Antibody edits against a bacterial nucleotidyltransferase domain

The surface this antibody Fv covers joins the target's N-terminal segment to a helix and strand near its C-terminus, with a short turn alongside. The target is a bacterial polymerase beta nucleotidyltransferase domain-containing protein. Every structure and binding outcome here comes from computation, not experiment.

Target sequence: MQNINLLPFSDDVVKKLDNLVSVIRSSVTDCCKIVLFGSYARAEYKASSDFDILVLTETVVPREIRGELYSFFEENNSDLVFYTTEAFNDSQALLVRRIKKEGVLLWKG

Starting design: VH: EVQLVESGGGLVKPGGSLKLSCAASGFEEGNYVESWVRQTPEKRLEWVAMINSTGTIIYYPDSVKGRFTISRDNAKNTLYLQMSSLRSEDTAMYYCARNELLNPDEYWGQGTLVTVSA VL: DIQMTQSPASQSASLGESVTITCLASQTISDALAWYQQKPGKSPQLLIYAASSLMDGVPSRFSGSGSGTKFSFKISSLQAEDFVSYYCQQYYRGPWTFGGGTKLEIK

Co-folded model of the target and the binder:
Amino acid sequence: MQNINLLPFSDDVVKKLDNLVSVIRSSVTDCCKIVLFGSYARAEYKASSDFDILVLTETVVPREIRGELYSFFEENNSDLVFYTTEAFNDSQALLVRRIKKEGVLLWKG
Amino acid sequence: EVQLVESGGGLVKPGGSLKLSCAASGFEEGNYVESWVRQTPEKRLEWVAMINSTGTIIYYPDSVKGRFTISRDNAKNTLYLQMSSLRSEDTAMYYCARNELLNPDEYWGQGTLVTVSA
Amino acid sequence: DIQMTQSPASQSASLGESVTITCLASQTISDALAWYQQKPGKSPQLLIYAASSLMDGVPSRFSGSGSGTKFSFKISSLQAEDFVSYYCQQYYRGPWTFGGGTKLEIK
Repeated sequence: MQNINLLPFSDDVVKKLDNLVSVIRSSVTDCCKIVLFGSYARAEYKASSDFDILVLTETVVPREIRGELYSFFEENNSDLVFYTTEAFNDSQALLVRRIKKEGVLLWKG
Repeated sequence: EVQLVESGGGLVKPGGSLKLSCAASGFEEGNYVESWVRQTPEKRLEWVAMINSTGTIIYYPDSVKGRFTISRDNAKNTLYLQMSSLRSEDTAMYYCARNELLNPDEYWGQGTLVTVSA
Repeated sequence: DIQMTQSPASQSASLGESVTITCLASQTISDALAWYQQKPGKSPQLLIYAASSLMDGVPSRFSGSGSGTKFSFKISSLQAEDFVSYYCQQYYRGPWTFGGGTKLEIK
């Protein structure tokens, strides 16, 4: 995990994020970036807070793979969002602007 | 073109104080950390302070905790290091550094020299 | 604090040779290790992050490897400009600590 270690997160948080990144990487072969956003990225989280994870890919992730990852992340108190790099760069969505402002790189290909 | 420029170094006596500045220019808005890193005359590198872009995370190693204060002025896009109770072992070249958090980009200034001598 | 023990402190080599620099961490740091180059009179420059990932623009003759506690940095086919100083740094947990440095000198 790359930039998350530049922030003073606990070992427990880093271990949980490392596990989530490993699962994404094993399931998504054309993954370009994995990014943390939301309350953890803003340092505003509580023990009950979910991780918010963006996955950037070269091509659209197949529905079956997305479904399996959504189920895994739900069981691990985590939310998952998929974009292709092109769609992310072109988007005007408020979520995309927030991620560009607050995101923390977890992994890059 | 991105740039970090330190200033405020000089000669100071033990027990004295000094405030360093690091002016940032050309950076896009985003999430980052900024740090002060010093290099001693023996060429040892030591990280001495960190602040994140919102100022909600600030961290010091024990060697300077209570003597150094990192801060930033977002309107001026300038990072500061207030040093007090200075000792001879604080003599070093002081660099500011910036790590972008969304990308693996890292930037350093040229450094400003602090000499603590009687 | 996590201590980084870097060796050797200095190394002589000839143009075209290869050299390896080692850093040992006092506890596991996973892959959160960086390698820096510092030319005389200049600030350090990041070459490698995450133990083995090259920064953009860094020549492929530079490489890094390792995880956990033992890390290696290798320069293959040494060029004249490579005879400068090198540092490792862990960024696994604060305070983010540096190795003692290695000065590479032309034989």

Binder residues carry HC (heavy chain) or LC (light chain) and are numbered sequentially along each chain; unlabelled residues are the target's. Each candidate is built on and compared with the current lead, initially the starting design.

What does HC p.Leu101His, in CDR-H3, do to predicted affinity?

Result: Lowers it sharply. The leucine rests against Leu6, Leu7 and Val104, and its backbone hydrogen-bonds to Asn3 and Leu105. Histidine yields no reliable pose, perhaps because a polar ring suits these greasy neighbours poorly.

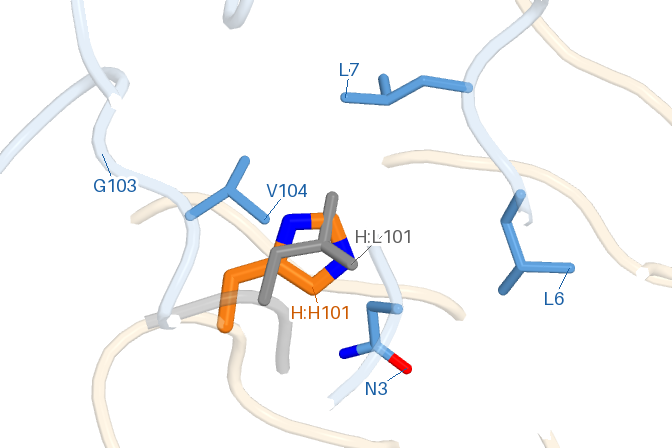
HC p.Leu101His near Leu6, Leu7 and Val104, with the old side chain gray, the new one orange and target residues blue. Each close-up shows one of several predicted models, with close polar atoms joined by dashes; some don't hold up in repeat predictions, and the text doesn't count them.

For predicted binding, is HC p.Leu101Phe an upgrade or a downgrade?

Result: A downgrade. Phenylalanine keeps leucine's contacts and also leans on Asn3, but LC Ala32 leaves Asn5 and LC Tyr91 trades Leu6 for Gln2. The larger ring may nudge the interface out of register.

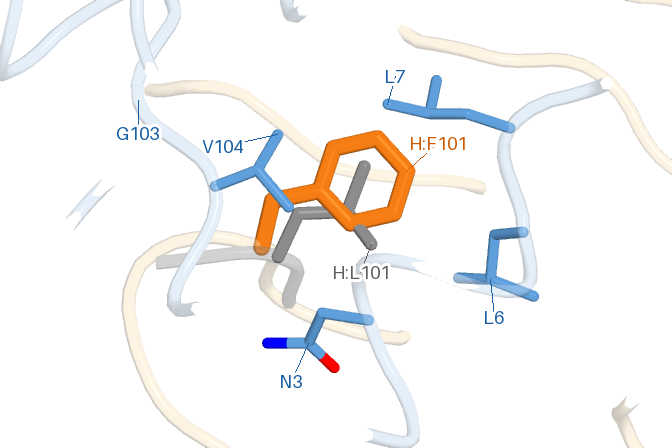
HC p.Leu101Phe near Asn3, Leu6, Leu7 and Val104.

Is the interaction likely to be reinforced by HC p.Glu100Asp with LC p.Arg93Gly?

Result: No, likely left as is, and the lead stands. HC position 100, in CDR-H3, bonds to Asn3 through its backbone, which either acid can do. Glycine in CDR-L3 gives up the salt bridge to Asp11, with no evident net cost to the pair.

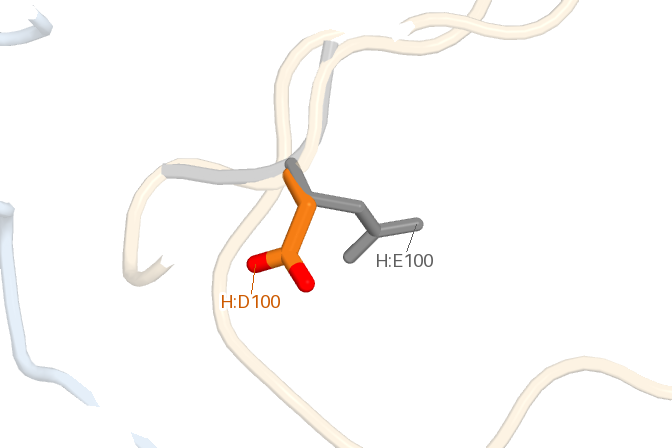
HC p.Glu100Asp, with no target residue near enough to draw.

What binding outcome is expected from LC p.Tyr91Phe with LC p.Arg93Leu, both in CDR-L3?

Result: Likely improved, and this becomes the current lead. Without its hydroxyl, the ring stays on Leu6 and exchanges Asn5 for Gln2. The leucine finds no lasting partner, so the Asp11 salt bridge goes. This comparison alone cannot divide the credit.

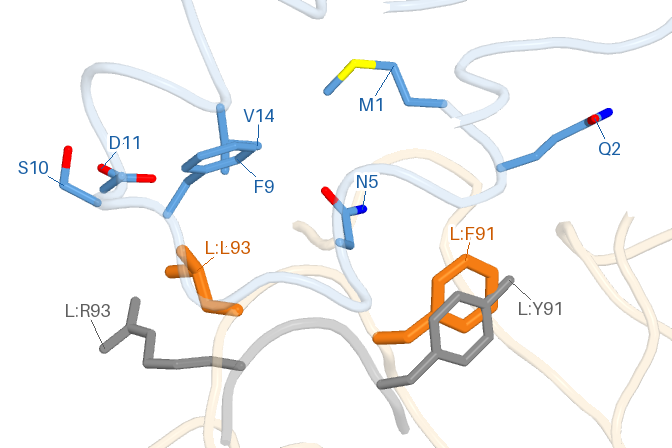
LC p.Tyr91Phe and LC p.Arg93Leu near Gln2, Asn5 and Asp11.

Does HC p.Asn31Tyr with LC p.Asp31Asn impair predicted binding?

Result: Yes, it is impaired. HC Asn31, in CDR-H1, hydrogen-bonds to the backbones of Ala41, Lys101 and Glu102. Tyrosine adds packing but keeps only the Ala41 bond, and the salt bridge from HC Glu29 to Lys101 disappears. The CDR-L1 edit loses a bond to the Met1 backbone. Packing seems a poor substitute for these polar links.

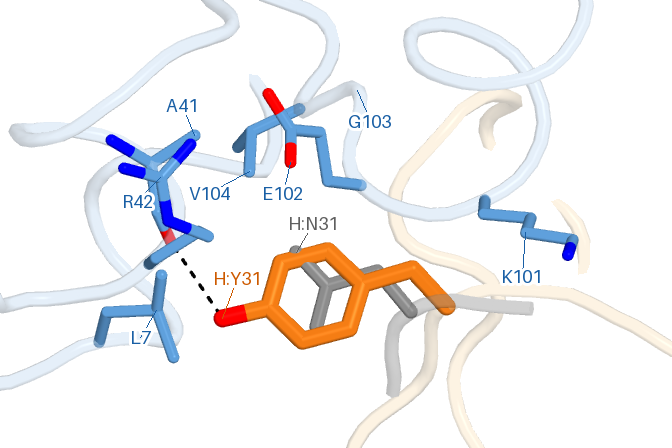
HC p.Asn31Tyr near Ala41, Lys101, Glu102 and Val104.

What does HC p.Asn52Lys with LC p.Tyr49Trp do to modelled affinity?

Result: Lowers it greatly. In CDR-H2, lysine reaches Leu7 and the Ala41 backbone, where asparagine only grazed Arg42 and Ala43. The framework tryptophan leaves Gln2 for Asn3, Leu105 and Lys108. Meanwhile HC Glu29 and HC Asn31 lose their bonds to Lys101, suggesting that the added bulk shifts the binder.

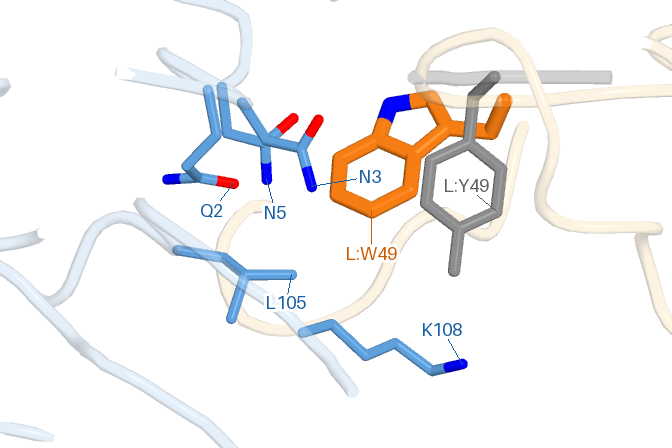
LC p.Tyr49Trp near Gln2, Asn3, Leu105 and Lys108.

Is HC p.Asn52Ala with HC p.Leu101Asp a predicted upgrade or downgrade?

Result: A steep downgrade, with no trustworthy pose. HC Asn52 had little contact to lose, whereas aspartate puts a charge where leucine met Leu6, Leu7 and Val104. That is the likelier cause, though it is not tested alone.

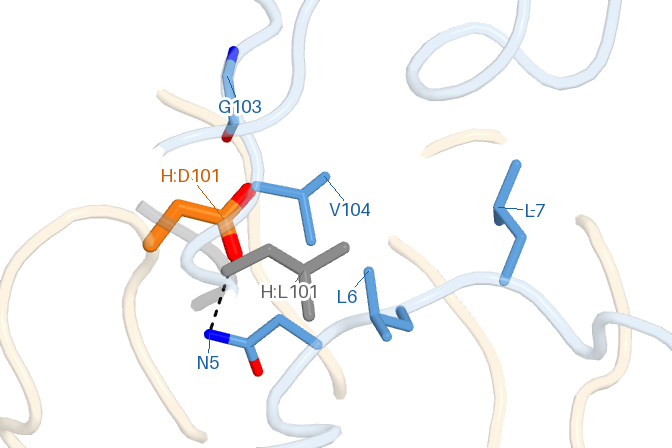
HC p.Leu101Asp near Leu6, Leu7 and Val104.

Is the interaction likely to be reinforced by HC p.Val33Tyr with HC p.Thr56Ile?

Result: No, likely badly undermined. Tyrosine in CDR-H1 settles against Leu6, which valine only brushed. In CDR-H2, isoleucine lacks threonine's hydroxyl and loses the bond to the Arg42 backbone. Either that loss or crowding by the ring could be responsible.

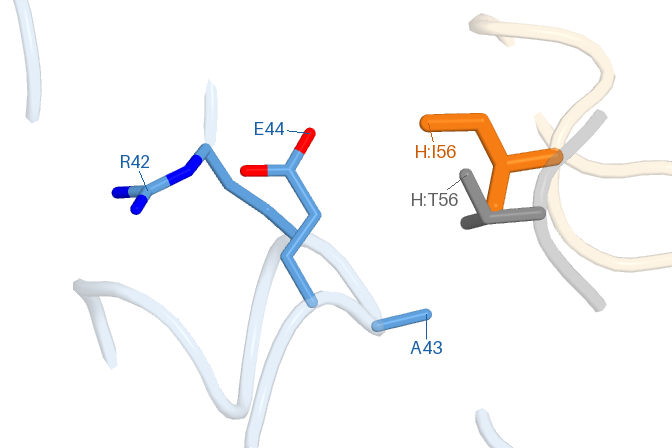
HC p.Thr56Ile near Arg42, Ala43 and Glu44.

What is the expected binding outcome of HC p.Leu101Ile?

Result: Likely much impaired. Isoleucine keeps Val104 and the Leu105 backbone bond and picks up Gly103, but lets go of Leu6 and Leu7. HC Glu29 also loses its salt bridge. Since the two side chains are isomers, shape appears to matter here as well as hydrophobicity.

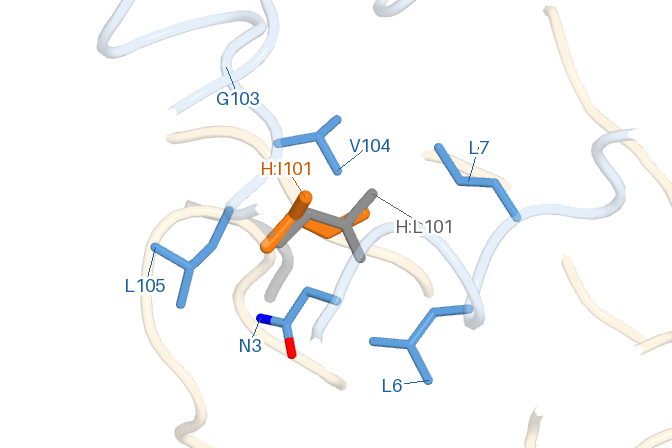
HC p.Leu101Ile near Leu6, Leu7, Gly103 and Val104.

Does LC p.Leu93Arg impair predicted binding?

Result: No, it improves it and becomes the current lead. Arginine restores the salt bridge to Asp11, where leucine had no stable contact. The design now differs from the start only by LC p.Tyr91Phe, which isolates that edit as beneficial in the models.

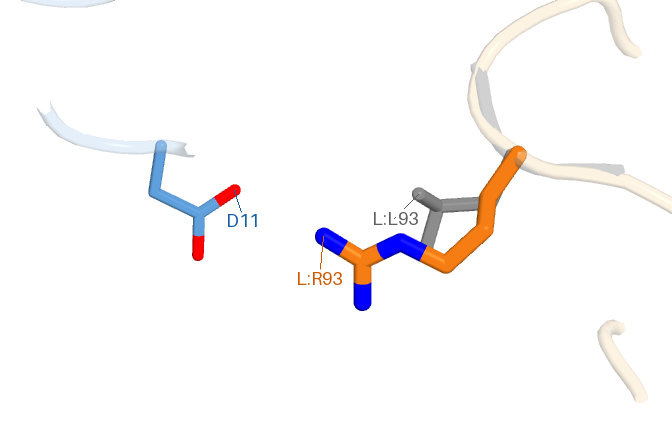
LC p.Leu93Arg near Asp11, with the old binder laid onto the new pose.

What does HC p.Ile57Leu with HC p.Leu102Gly do to computed affinity?

Result: Lowers it substantially. The new CDR-H2 leucine keeps Pro8 and adds Ala43. Glycine in CDR-H3 gains a backbone bond to Gly103 but abandons the packing against Val35, Lys100 and Gly103. The vacated space is the more plausible culprit.

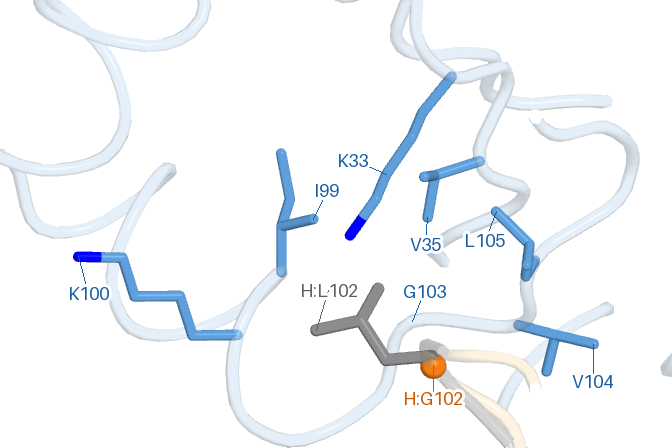
HC p.Leu102Gly near Val35, Lys100 and Gly103.

For predicted binding, is LC p.Tyr49His an upgrade or a downgrade?

Result: A major downgrade. Both rings only skim Gln2, so direct contacts explain little. However, LC Phe91 loses Gln2 and Asn5, and HC Leu101 loses Asn3. This framework tyrosine may support the neighbouring loops.

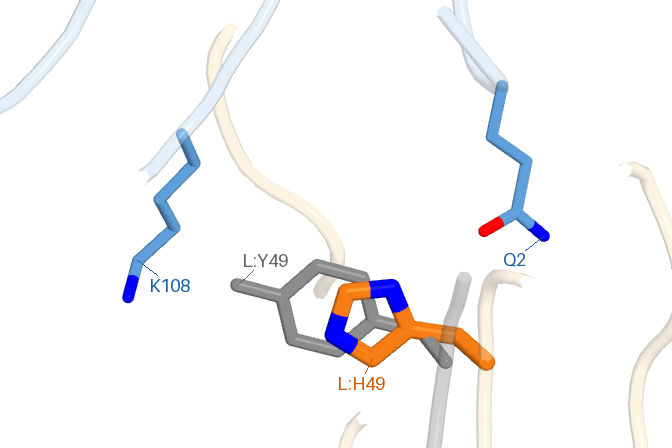
LC p.Tyr49His near Gln2 and Lys108.

Is the interaction likely to be reinforced by HC p.Pro104Asp with LC p.Trp96Val?

Result: No, likely severely undermined. Aspartate in CDR-H3 turns proline's packing on Lys108 into a salt bridge. But the small CDR-L3 valine loses tryptophan's hold on Leu6, and LC Phe91 slips off Leu6 too. Uncovering that leucine, or removing proline's rigidity, may outweigh the charge pair.

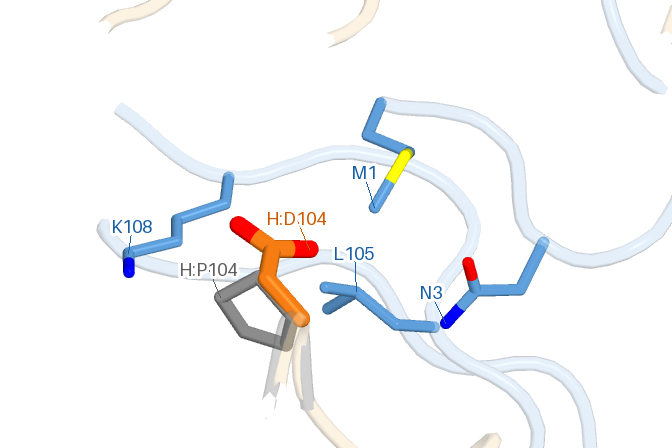
HC p.Pro104Asp near Leu105 and Lys108.

What binding outcome is expected from HC p.Asn103Ser with LC p.Leu33Asp?

Result: Likely far poorer. Serine in CDR-H3 keeps the backbone bond to Asn3, and the CDR-L1 residue remains marginal to Gln2. HC Leu101 loses Asn3, but the contacts hardly account for the drop. A charge at a normally buried light-chain position might disturb the loop.

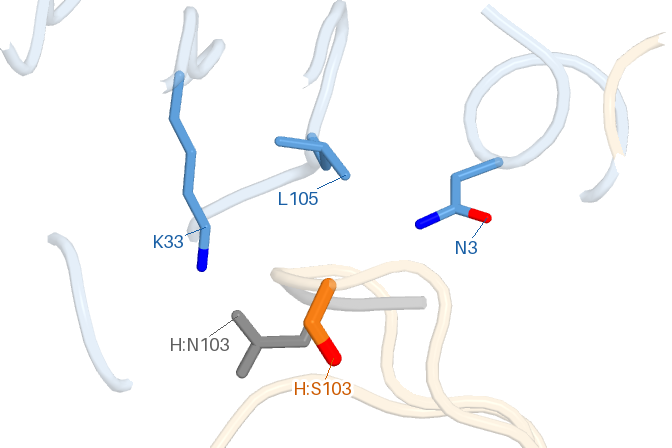
HC p.Asn103Ser near Asn3, Lys33 and Leu105.

Does HC p.Gly30Thr with HC p.Ile57Tyr impair modelled binding?

Result: No, it improves it, and both edits enter the current lead. Threonine in CDR-H1, like glycine, scarcely meets Lys100 and Lys101. Tyrosine covers Leu7 as well as Pro8, and HC Asn52, HC Thr54 and HC Thr56 gain bonds to the Arg42 backbone, although HC Leu101 releases Leu6 and Leu7. CDR-H2 seems better seated, but neither edit is isolated.

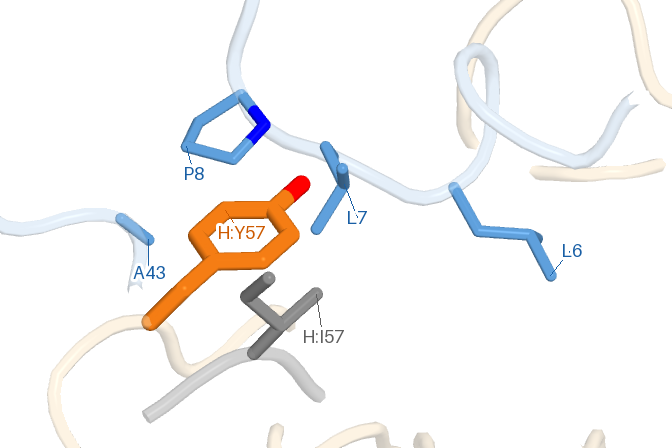
HC p.Ile57Tyr near Leu6, Leu7, Pro8 and Ala43.

What does HC p.Leu101Phe with LC p.Phe91Ile do to predicted affinity?

Result: Lowers it steeply. Phenylalanine adds Leu6 and Leu7, while isoleucine keeps the backbone bond to Asn5 and adds Leu6. Yet CDR-H2 loses backbone-directed bonds at Arg42 and Ala43. Extra packing in the centre may come at the expense of the edge.

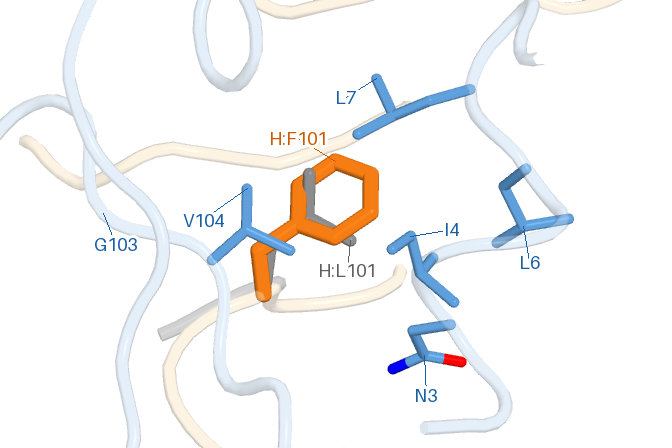
HC p.Leu101Phe near Asn3, Leu6, Leu7 and Val104.

Is HC p.Tyr57Gln with HC p.Leu102Gln a predicted upgrade or downgrade?

Result: A large downgrade. The CDR-H2 glutamine trades Leu7 for Ala43, and the loop's bonds to Arg42 vanish. The CDR-H3 glutamine bonds to the backbones of Ile99 and Lys100 but leaves Val35. Both sites probably prefer less polar side chains.

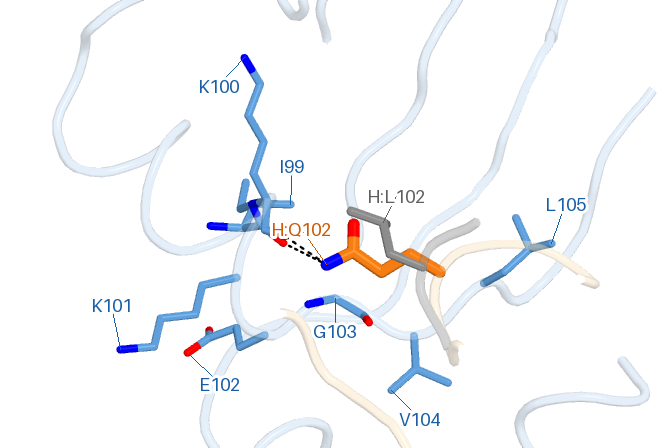
HC p.Leu102Gln near Ile99, Lys100 and Gly103.

The best design overall carries HC p.Gly30Thr, HC p.Ile57Tyr and LC p.Tyr91Phe. It is predicted to bind far better than the start, with a confidently modelled interface.

Final design: VH: EVQLVESGGGLVKPGGSLKLSCAASGFEETNYVESWVRQTPEKRLEWVAMINSTGTYIYYPDSVKGRFTISRDNAKNTLYLQMSSLRSEDTAMYYCARNELLNPDEYWGQGTLVTVSA VL: DIQMTQSPASQSASLGESVTITCLASQTISDALAWYQQKPGKSPQLLIYAASSLMDGVPSRFSGSGSGTKFSFKISSLQAEDFVSYYCQQFYRGPWTFGGGTKLEIK

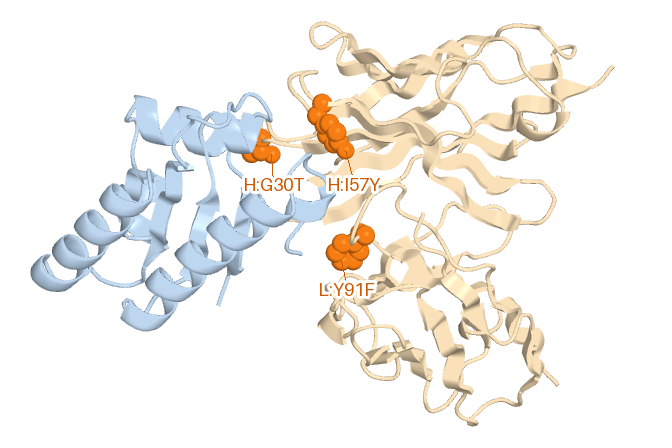
The whole final complex, with the target pale blue, the binder pale orange and side chains that differ from the start as orange spheres.

What does this target want from a binder? The predictions favor a closely fitted hydrophobic centre: HC Leu101 against Val104 with its backbone paired to Leu105, HC Leu102 over Val35, Lys100 and Gly103, and LC Trp96 on Leu6. They favor phenylalanine over tyrosine at LC position 91, and tyrosine at LC position 49. HC Tyr57 on Leu7 and Pro8 is favored too, though it arrives together with HC Thr30.

Around the edge, the models prefer small polar side chains that meet exposed backbone: HC Asn31 at Ala41 and Glu102, and HC Asn52, HC Thr54 and HC Thr56 at Arg42. Arginine beats leucine at LC position 93, although its Asp11 salt bridge is not evident in the final model. The predictions argue against any tested replacement of HC Leu101, against shrinking the other hydrophobic anchors or making them polar, and against bulk that gains local contacts while breaking polar links elsewhere.